A proline in a loop near the target's N terminus lay at the center of the site, where three nanobody side chains met it and the adjoining strand offered exposed backbone for hydrogen bonding. The target was a Rieske domain-containing protein from a Chloroflexota bacterium. All structures and binding effects described here were computed, and none was measured in a laboratory.

Target sequence: MNPESPGPLFIFPPTEVPIGTIKIYTNEMISIVVSHLPDDTWGAVENLCSHDNGTLGEGYLQNNLVICPRHGAAFDCVSGAAKSLPAVRSISAYSVSLQDNGYMAIDHQASA

Starting nanobody: EVQLVESGGGLVQAGGSLRLSCVASGIISSDAQLAWYRQPPGNERDWVATIVREATMYADSVKGRFTVSRDNAKNTLYLQMNSLEPEDTATYYCWDHDTNIWGQGTLVTVSS

A model of the two together, with the target as the first chain:
């Protein structure tokens, strides 16, 4: 069995996430924090602070990091890597890219 | 609770066309992300197409041959399948991404 490319988890216009901001995309199964970086690049990570299992998307973007507001746990907004204590466990990251139709698409994790 | 019911499947010769319908039992938001998936016999479910508002995305294997569309007044999602190939043989499912509701599927068999 050779599966096709997995379908997008979310599709959204890029104007929904202004440069320098983050936005949460949620459905019944998954919740994702999308970051629109100041250098006009994008990141998507699981909406979970792995330290306290709280909601990461209530935080803010600082450079390439999403900062949890409760204890300052920081995660790389592209890779999901834990970047500051108290977080030691990374969170899931997702591919996000601009499509030919002008919409952004969030897909499953990229293969390393 | 909304139910999704697919129809329009059947037996068709290679090179032929079919139009699948997915009718919802209730109102689906015009902003809902809706999709078609397919499950070939003995295989896992593969993504086919996604539509949200006017934006569409397609799996590479169907791009240019399949067209997804929706009629909000009829609460109906469509999949126009042209230039069908034996490899398109599968049970086709519609899916409401926002509510995680699946239809029961409609079987499409493409003979050579």
């Amino acid at each position: 069995m050779n599966p096709e490319s997995p379908g997008p988890l979310f599709i959204f216009p890029p104007t929904e996430v202004p440069i320098g901001t983050i936005k949460i995309y949620t459905n019944e199964m998954i919740s994702i924090v999308v970051s629109h970086l100041p250098d006009d690049t994008w990141g998507a990570v699981e909406n979970l602070c792995s330290h306290d299992n709280g909601t990461l998307g209530e935080g803010y973007l600082q450079n390439n990091l999403v900062i949890c507001p409760r204890h300052g746990a920081a995660f790389d907004c592209v890779s999901g890597a834990a970047k500051s204590l108290p977080a030691v466990r990374s969170i899931s990251a997702y591919s996000v890219s601009l499509q030919d139709n002008g919409y952004m698409a969030i897909d499953h994790q990229a293969s390393a | 609770e909304v139910q999704l019911v697919e129809s329009g499947g059947g037996l068709v010769q290679a090179g032929g066309s079919l139009r699948l319908s997915c009718v919802a039992s209730g109102i689906i938001s015009s902003d809902a992300q809706l999709a078609w998936y397919r499950q070939p016999p003995g295989n896992e479910r593969d993504w086919v197409a996604t539509i949200v508002r006017e934006a569409t995305m397609y799996a590479d294997s169907v791009k240019g041959r399949f067209t997804v569309s929706r009629d909000n007044a009829k609460n109906t999602l469509y999949l126009q399948m042209n230039s069908l190939e034996p490899e398109d043989t599968a049970t086709y499912y519609c899916w409401d991404h926002d509510t995680n509701i699946w239809g029961q599927g409609t079987l499409v068999t493409v003979s050579s």

Residues were numbered sequentially along each chain, not by an antibody scheme. Each candidate was compared with the parent sequence, the best design up to that point, which was kept unless a candidate surpassed it.

## Candidate 1: Q33D+E54N

Binder Gln33 in CDR1 hydrogen-bonded to the backbone of target Pro8 and Ile11, while Glu54 in CDR2 grazed target Tyr103. Predicted binding was reduced, and no reliable binding geometry emerged. Aspartate is shorter than glutamine and cannot donate hydrogen bonds, a plausible cause, although the substitutions were not separated.

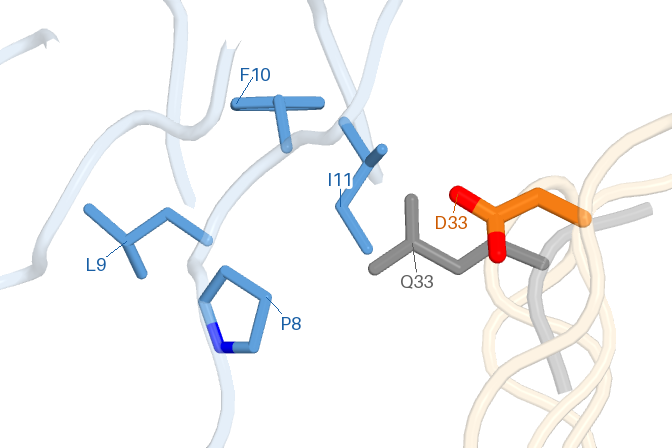
Q33D beside target Pro8, Leu9, Phe10 and Ile11, with the old side chain gray, the new one orange and target residues blue. Each close-up shows one of several predicted models, with close polar atoms joined by dashes; the text goes by what most predictions agree on, which may be fewer bonds.

## Candidate 2: T50V

Binder Thr50 in CDR2 rested against target Pro8 and Ile11. Valine left predicted binding essentially unchanged. This similarly shaped residue retained only the Pro8 contact, suggesting that the threonine hydroxyl was dispensable.

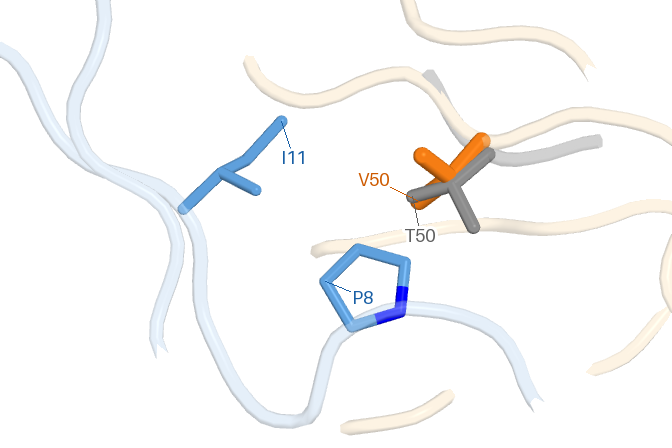
T50V with target Pro8 and Ile11.

## Candidate 3: H97N+D98N

In CDR3, binder His97 hydrogen-bonded to the target's Leu9 backbone and Asn27, and lay against Phe10 and Asn27. Binder Asp98 brushed target Asn27 and Glu28. The pair improved predicted binding and was carried forward.

Asn97 kept both hydrogen bonds and added one from its backbone to Asn27, while binder Gln33 gained contact with Phe10. Asn98 remained peripheral. A compact amide may have fitted better at position 97, and removing a negative charge near Glu28 may have helped, but neither effect was isolated.

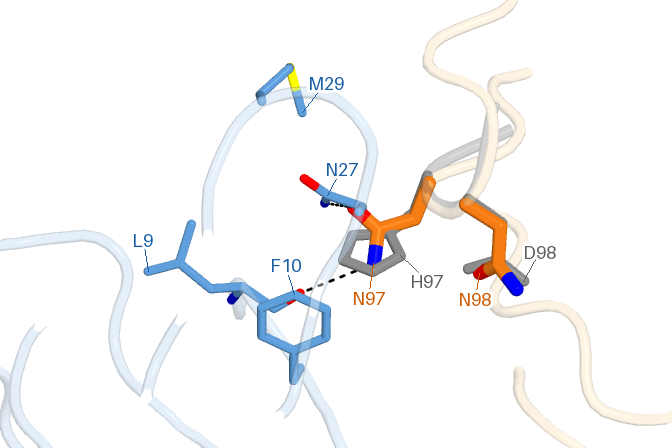
H97N+D98N with target Leu9, Phe10, Asn27 and Met29.

## Candidate 4: Q33G

Binder Gln33 now hydrogen-bonded to the backbone of target Pro8, Leu9 and Ile11 and touched Phe10. With glycine, predicted binding was greatly reduced. Gly33 made no stable contact, binder Tyr37 lost its hydrogen bond to the target's Pro6 backbone, and binder Thr50 left Pro8. The glutamine apparently anchored this whole segment.

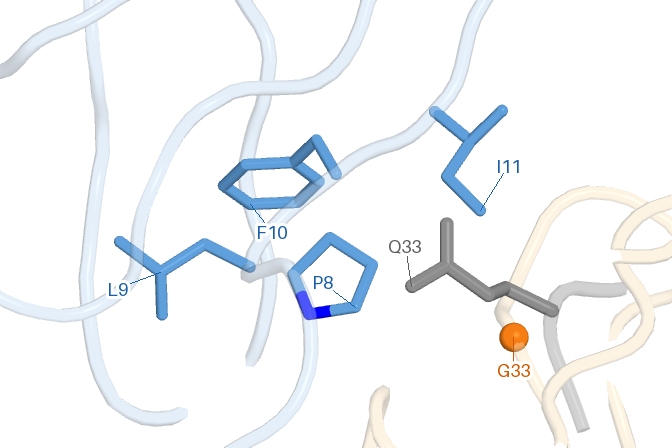
Q33G with target Pro8, Leu9, Phe10 and Ile11.

## Candidate 5: T56I+N100K

The backbone of binder Thr56 in CDR2 hydrogen-bonded to target Asn101, and Asn100 in CDR3 lay against target Met29. A large reduction in predicted binding followed. The complex could not be modelled with confidence. A charge beside the nonpolar methionine may have been costly, but isoleucine could also have been responsible.

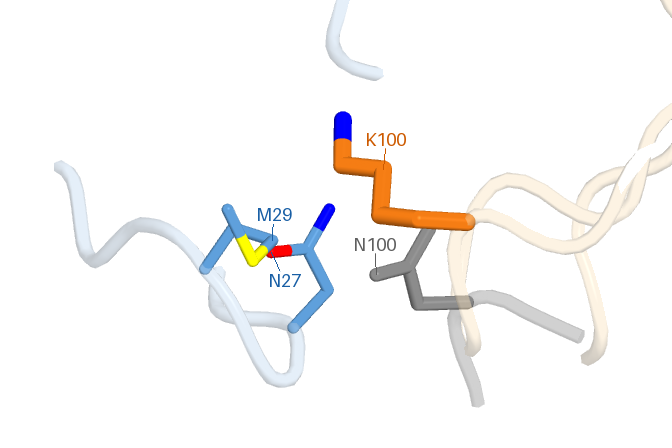
N100K with target Asn27 and Met29.

## Candidate 6: T56Q

Binder Thr56, linked through its backbone to target Asn101, was replaced alone. Predicted binding was about the same. Gln56 preserved the hydrogen bond, probably because a main-chain interaction does not require a particular side chain.

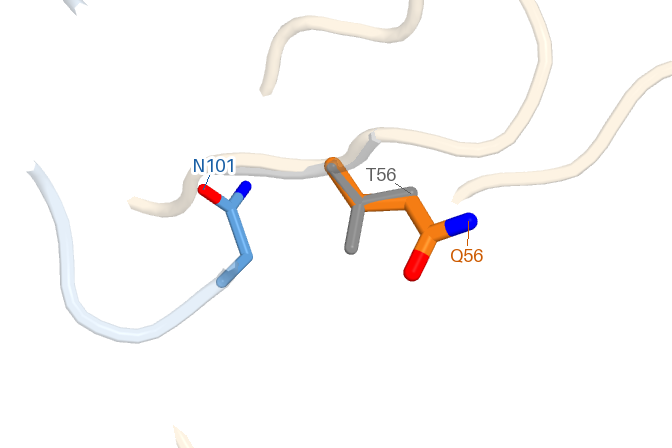
T56Q with target Asn101.

## Candidate 7: A55K

Binder Ala55 in CDR2 sat against target Tyr103. Lysine reduced predicted binding. It nevertheless kept that contact and added a hydrogen bond to the target's Asn101 backbone, and a like-charge approach between binder Asp46 and target Glu4 disappeared. These contacts did not explain the decline.

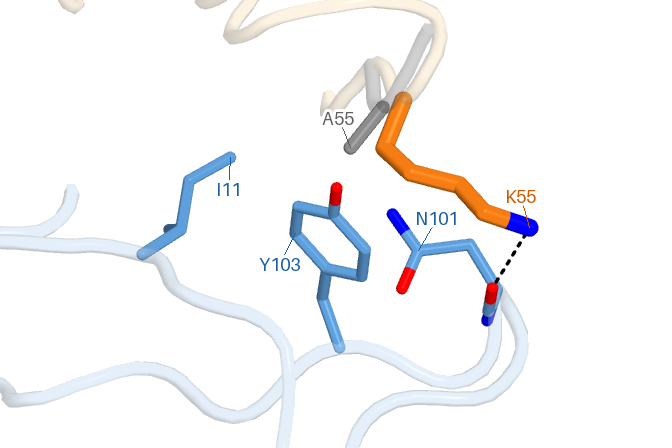
A55K with target Ile11, Asn101 and Tyr103.

## Candidate 8: N98E

Binder Asn98 made only marginal contact with target Asn27 and Glu28. No appreciable change in predicted binding resulted. Glu98 formed a backbone-to-backbone hydrogen bond with Glu28. Its negative charge was tolerated, suggesting that the gain in candidate 3 owed more to position 97.

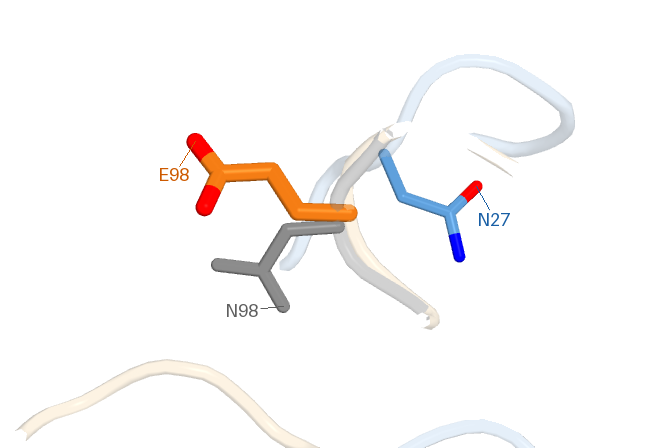
N98E with target Asn27.

## Candidate 9: R53Y+N97H

Binder Arg53 in CDR2 formed a salt bridge with target Glu16, and Asn97 hydrogen-bonded to the target's Leu9 backbone and twice to Asn27. Together, the substitutions reduced predicted binding.

Tyr53 only skimmed Glu16 and Tyr103. His97 lay against Leu9, Phe10 and Asn27 but lacked the backbone hydrogen bond to Asn27. Binder Gln33 also lost its bond to Leu9, and Asn100 its contact with target Met29. Both the missing salt bridge and the thinner hydrogen-bond network could have contributed.

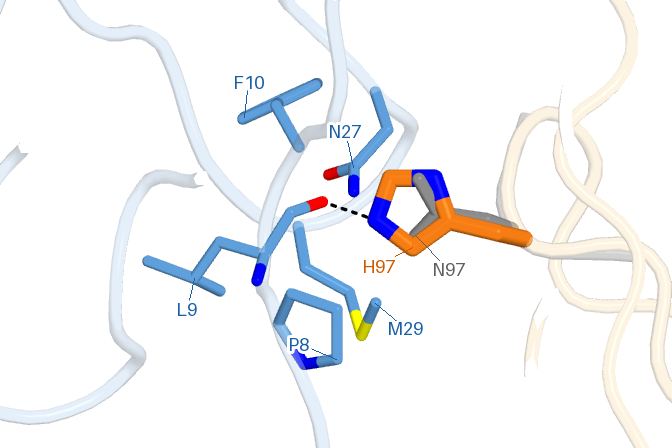
N97H with target Pro8, Leu9, Phe10, Asn27 and Met29.

## Candidate 10: N97R+N98E

Binder Asn97 bridged target Leu9 and Asn27, while Asn98 lay at the edge of Asn27 and Glu28. Predicted binding was sharply reduced, with no dependable arrangement of the complex. Since N98E alone had been neutral, the likely cause was arginine, which may have been too long and charged for this site.

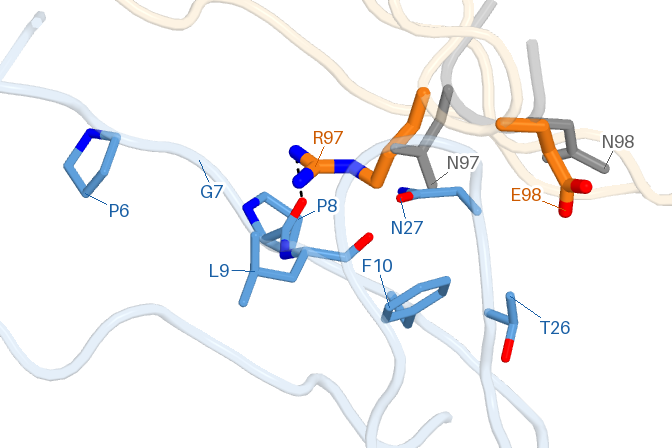
N97R+N98E with target Pro6 through Phe10, Thr26 and Asn27.

## Candidate 11: Q33Y

Binder Gln33 bonded to the backbone of three target residues, Pro8, Leu9 and Ile11, and touched Phe10. Tyrosine caused a large reduction in predicted binding. Its ring contacted Pro8, Leu9 and Phe10, but only the hydrogen bond to Pro8 remained. Binder Tyr37 switched from the target's Pro6 backbone to Gly7, and binder Thr50 lost Pro8. Aromatic packing apparently could not replace an amide that both donates and accepts hydrogen bonds.

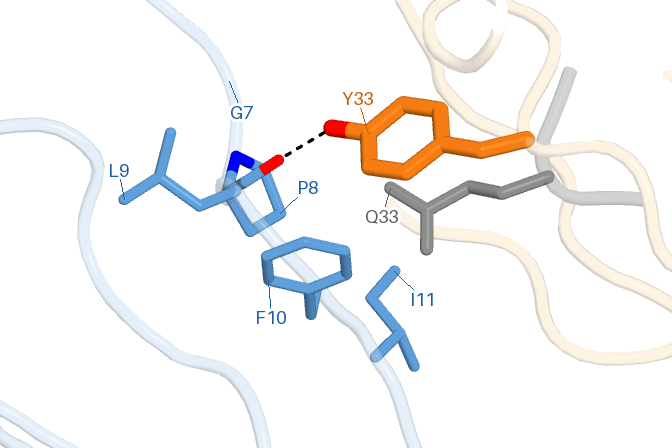
Q33Y with target Gly7 through Ile11.

## Candidate 12: T50I+N98H

Binder Thr50 contacted target Pro8 and Ile11, and Asn98 brushed target Asn27 and Glu28. This combination reduced predicted binding. Ile50 touched only Pro8, and His98 stayed peripheral. The hydrogen bonds from binder Gln33 to target Leu9 and from binder Tyr37 to target Pro6 were lost. As valine had been tolerated, isoleucine's extra bulk may have displaced the target loop, though histidine could not be excluded.

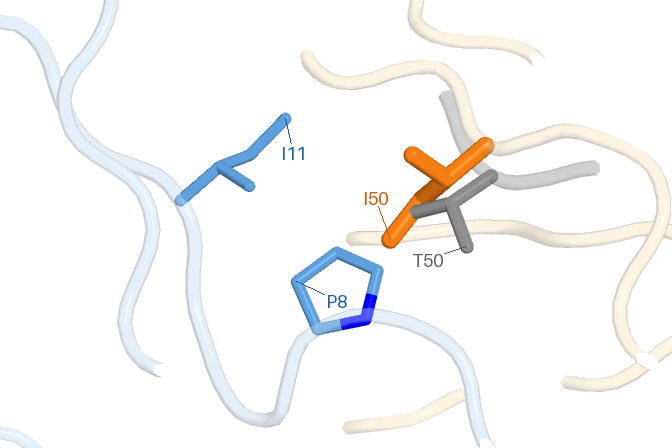
T50I with target Pro8 and Ile11.

## Candidate 13: W95L+T99H

In CDR3, binder Trp95 lay against target Met29, and Thr99 grazed target Glu28. Predicted binding was reduced relative to the parent sequence. Leu95 made no lasting contact, His99 remained marginal, and binder Asn97 lost a hydrogen bond to target Asn27. The large indole may have supported CDR3 against the target, but its role was not tested separately.

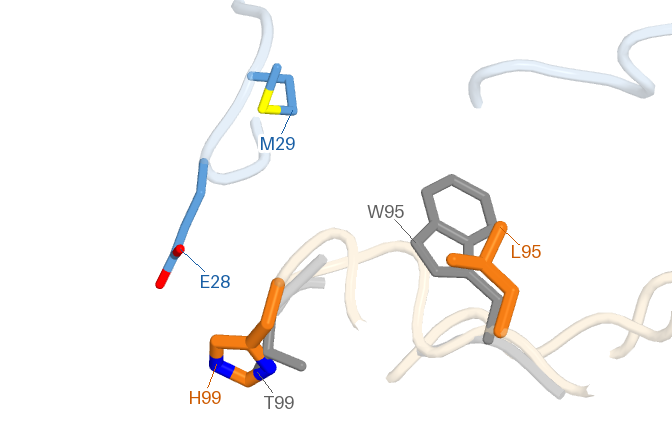
W95L+T99H with target Glu28 and Met29.

## Candidate 14: N97T+T99G

Binder Asn97 hydrogen-bonded to target Leu9 and Asn27, whereas Thr99 scarcely reached target Glu28. Replacing both reduced predicted binding. Thr97 merely brushed Asn27 and Met29, and Gly99 stayed marginal. Binder Gln33 and Thr50 lost contact with target Phe10 and Pro8, respectively. Threonine was probably too short to reproduce the amide's bonds, and glycine may also have loosened the loop.

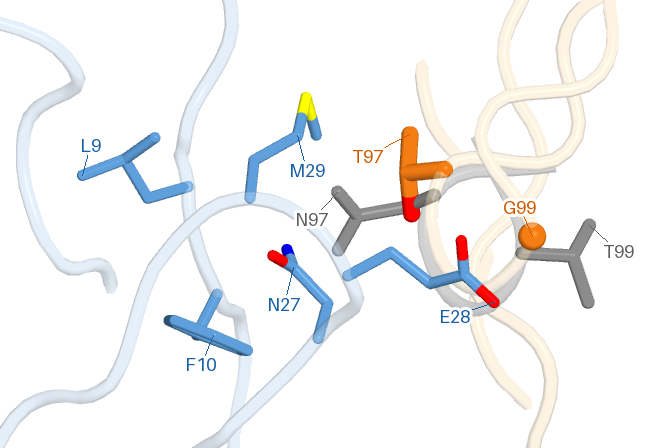
N97T+T99G with target Leu9, Phe10, Asn27, Glu28 and Met29.

## Candidate 15: R53W+N97K

Binder Arg53 paired with target Glu16, and Asn97 linked target Leu9 and Asn27. Predicted binding was greatly reduced, and the nanobody had no confident placement. Tryptophan could not form the salt bridge, and lysine, like arginine, probably fitted position 97 poorly. Their separate effects were unresolved.

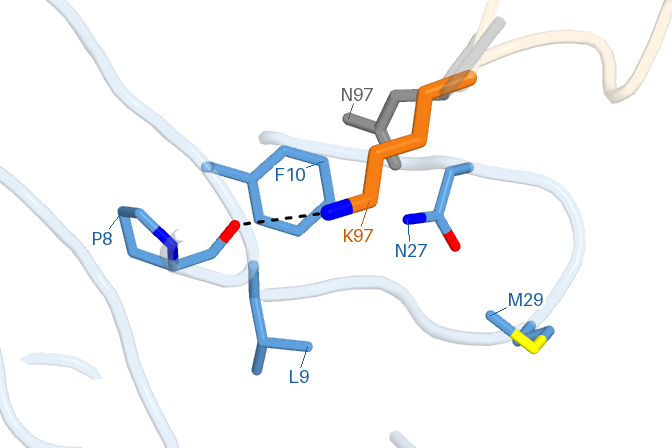
N97K with target Pro8, Leu9, Phe10, Asn27 and Met29.

## Candidate 16: E54L+N100M

Binder Glu54 lightly touched target Tyr103, and Asn100 rested against target Met29. Predicted binding remained effectively unchanged. Leu54 had no persistent contact, and Met100 stayed against Met29 while binder Trp95 lost its contact there. The methionine may have compensated, or Trp95's direct contact may have mattered little.

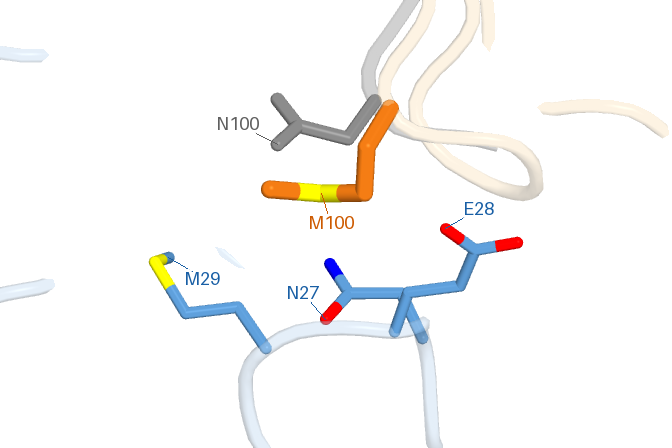
N100M with target Asn27, Glu28 and Met29.

## Candidate 17: V52F

Binder Val52 in CDR2 contacted target Ile11. Phenylalanine improved predicted binding and was retained. Phe52 reached both Ile11 and target Tyr103, and binder Gln33 gained packing against Ile11. The larger ring probably filled nonpolar space that valine had left open.

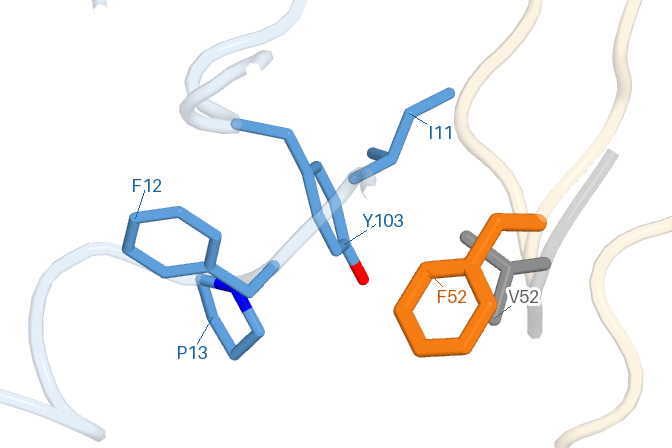
V52F with target Ile11, Phe12, Pro13 and Tyr103.

## Final design and target preferences

The best design carried V52F+H97N+D98N. Its predicted binding was greatly improved over the starting nanobody, with moderate confidence in the modelled interface.

Final sequence: EVQLVESGGGLVQAGGSLRLSCVASGIISSDAQLAWYRQPPGNERDWVATIFREATMYADSVKGRFTVSRDNAKNTLYLQMNSLEPEDTATYYCWDNNTNIWGQGTLVTVSS

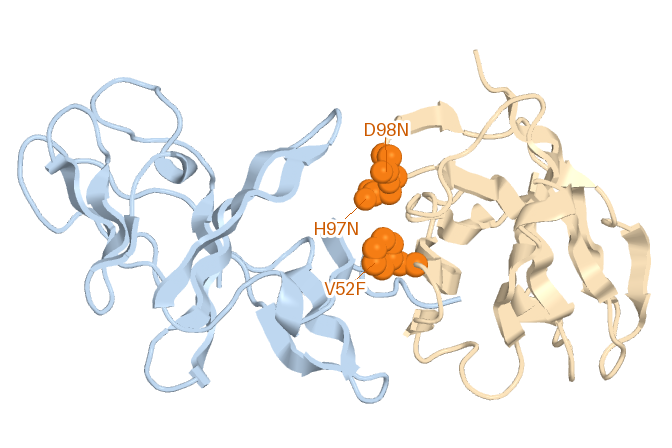
The final complex, with the target pale blue, the binder pale orange and side chains that differ from the start as orange spheres.

The predictions favored two binder amides at the core: Gln33 along the target backbone from Pro8 to Ile11, and Asn97 between target Leu9 and Asn27. Beside them, they favored an aromatic ring at binder position 52 spanning target Ile11 and Tyr103, and a small threonine or valine at position 50 against Pro8. Arg53 opposite target Glu16 and Trp95 beside target Met29 appeared worth keeping, although each was replaced only in combination. Binder Tyr37, Trp47 and Met57 also contacted the target but were not varied.

The binder's periphery accepted glutamine at 56, glutamate at 98, and leucine at 54 together with methionine at 100, all without predicted gain. The predictions disfavored removing the Gln33 side chain or exchanging it for a ring, placing long cationic residues at 97, and introducing lysine at 55. Overall, they favored added nonpolar contact that left the hydrogen bonds to the target backbone intact.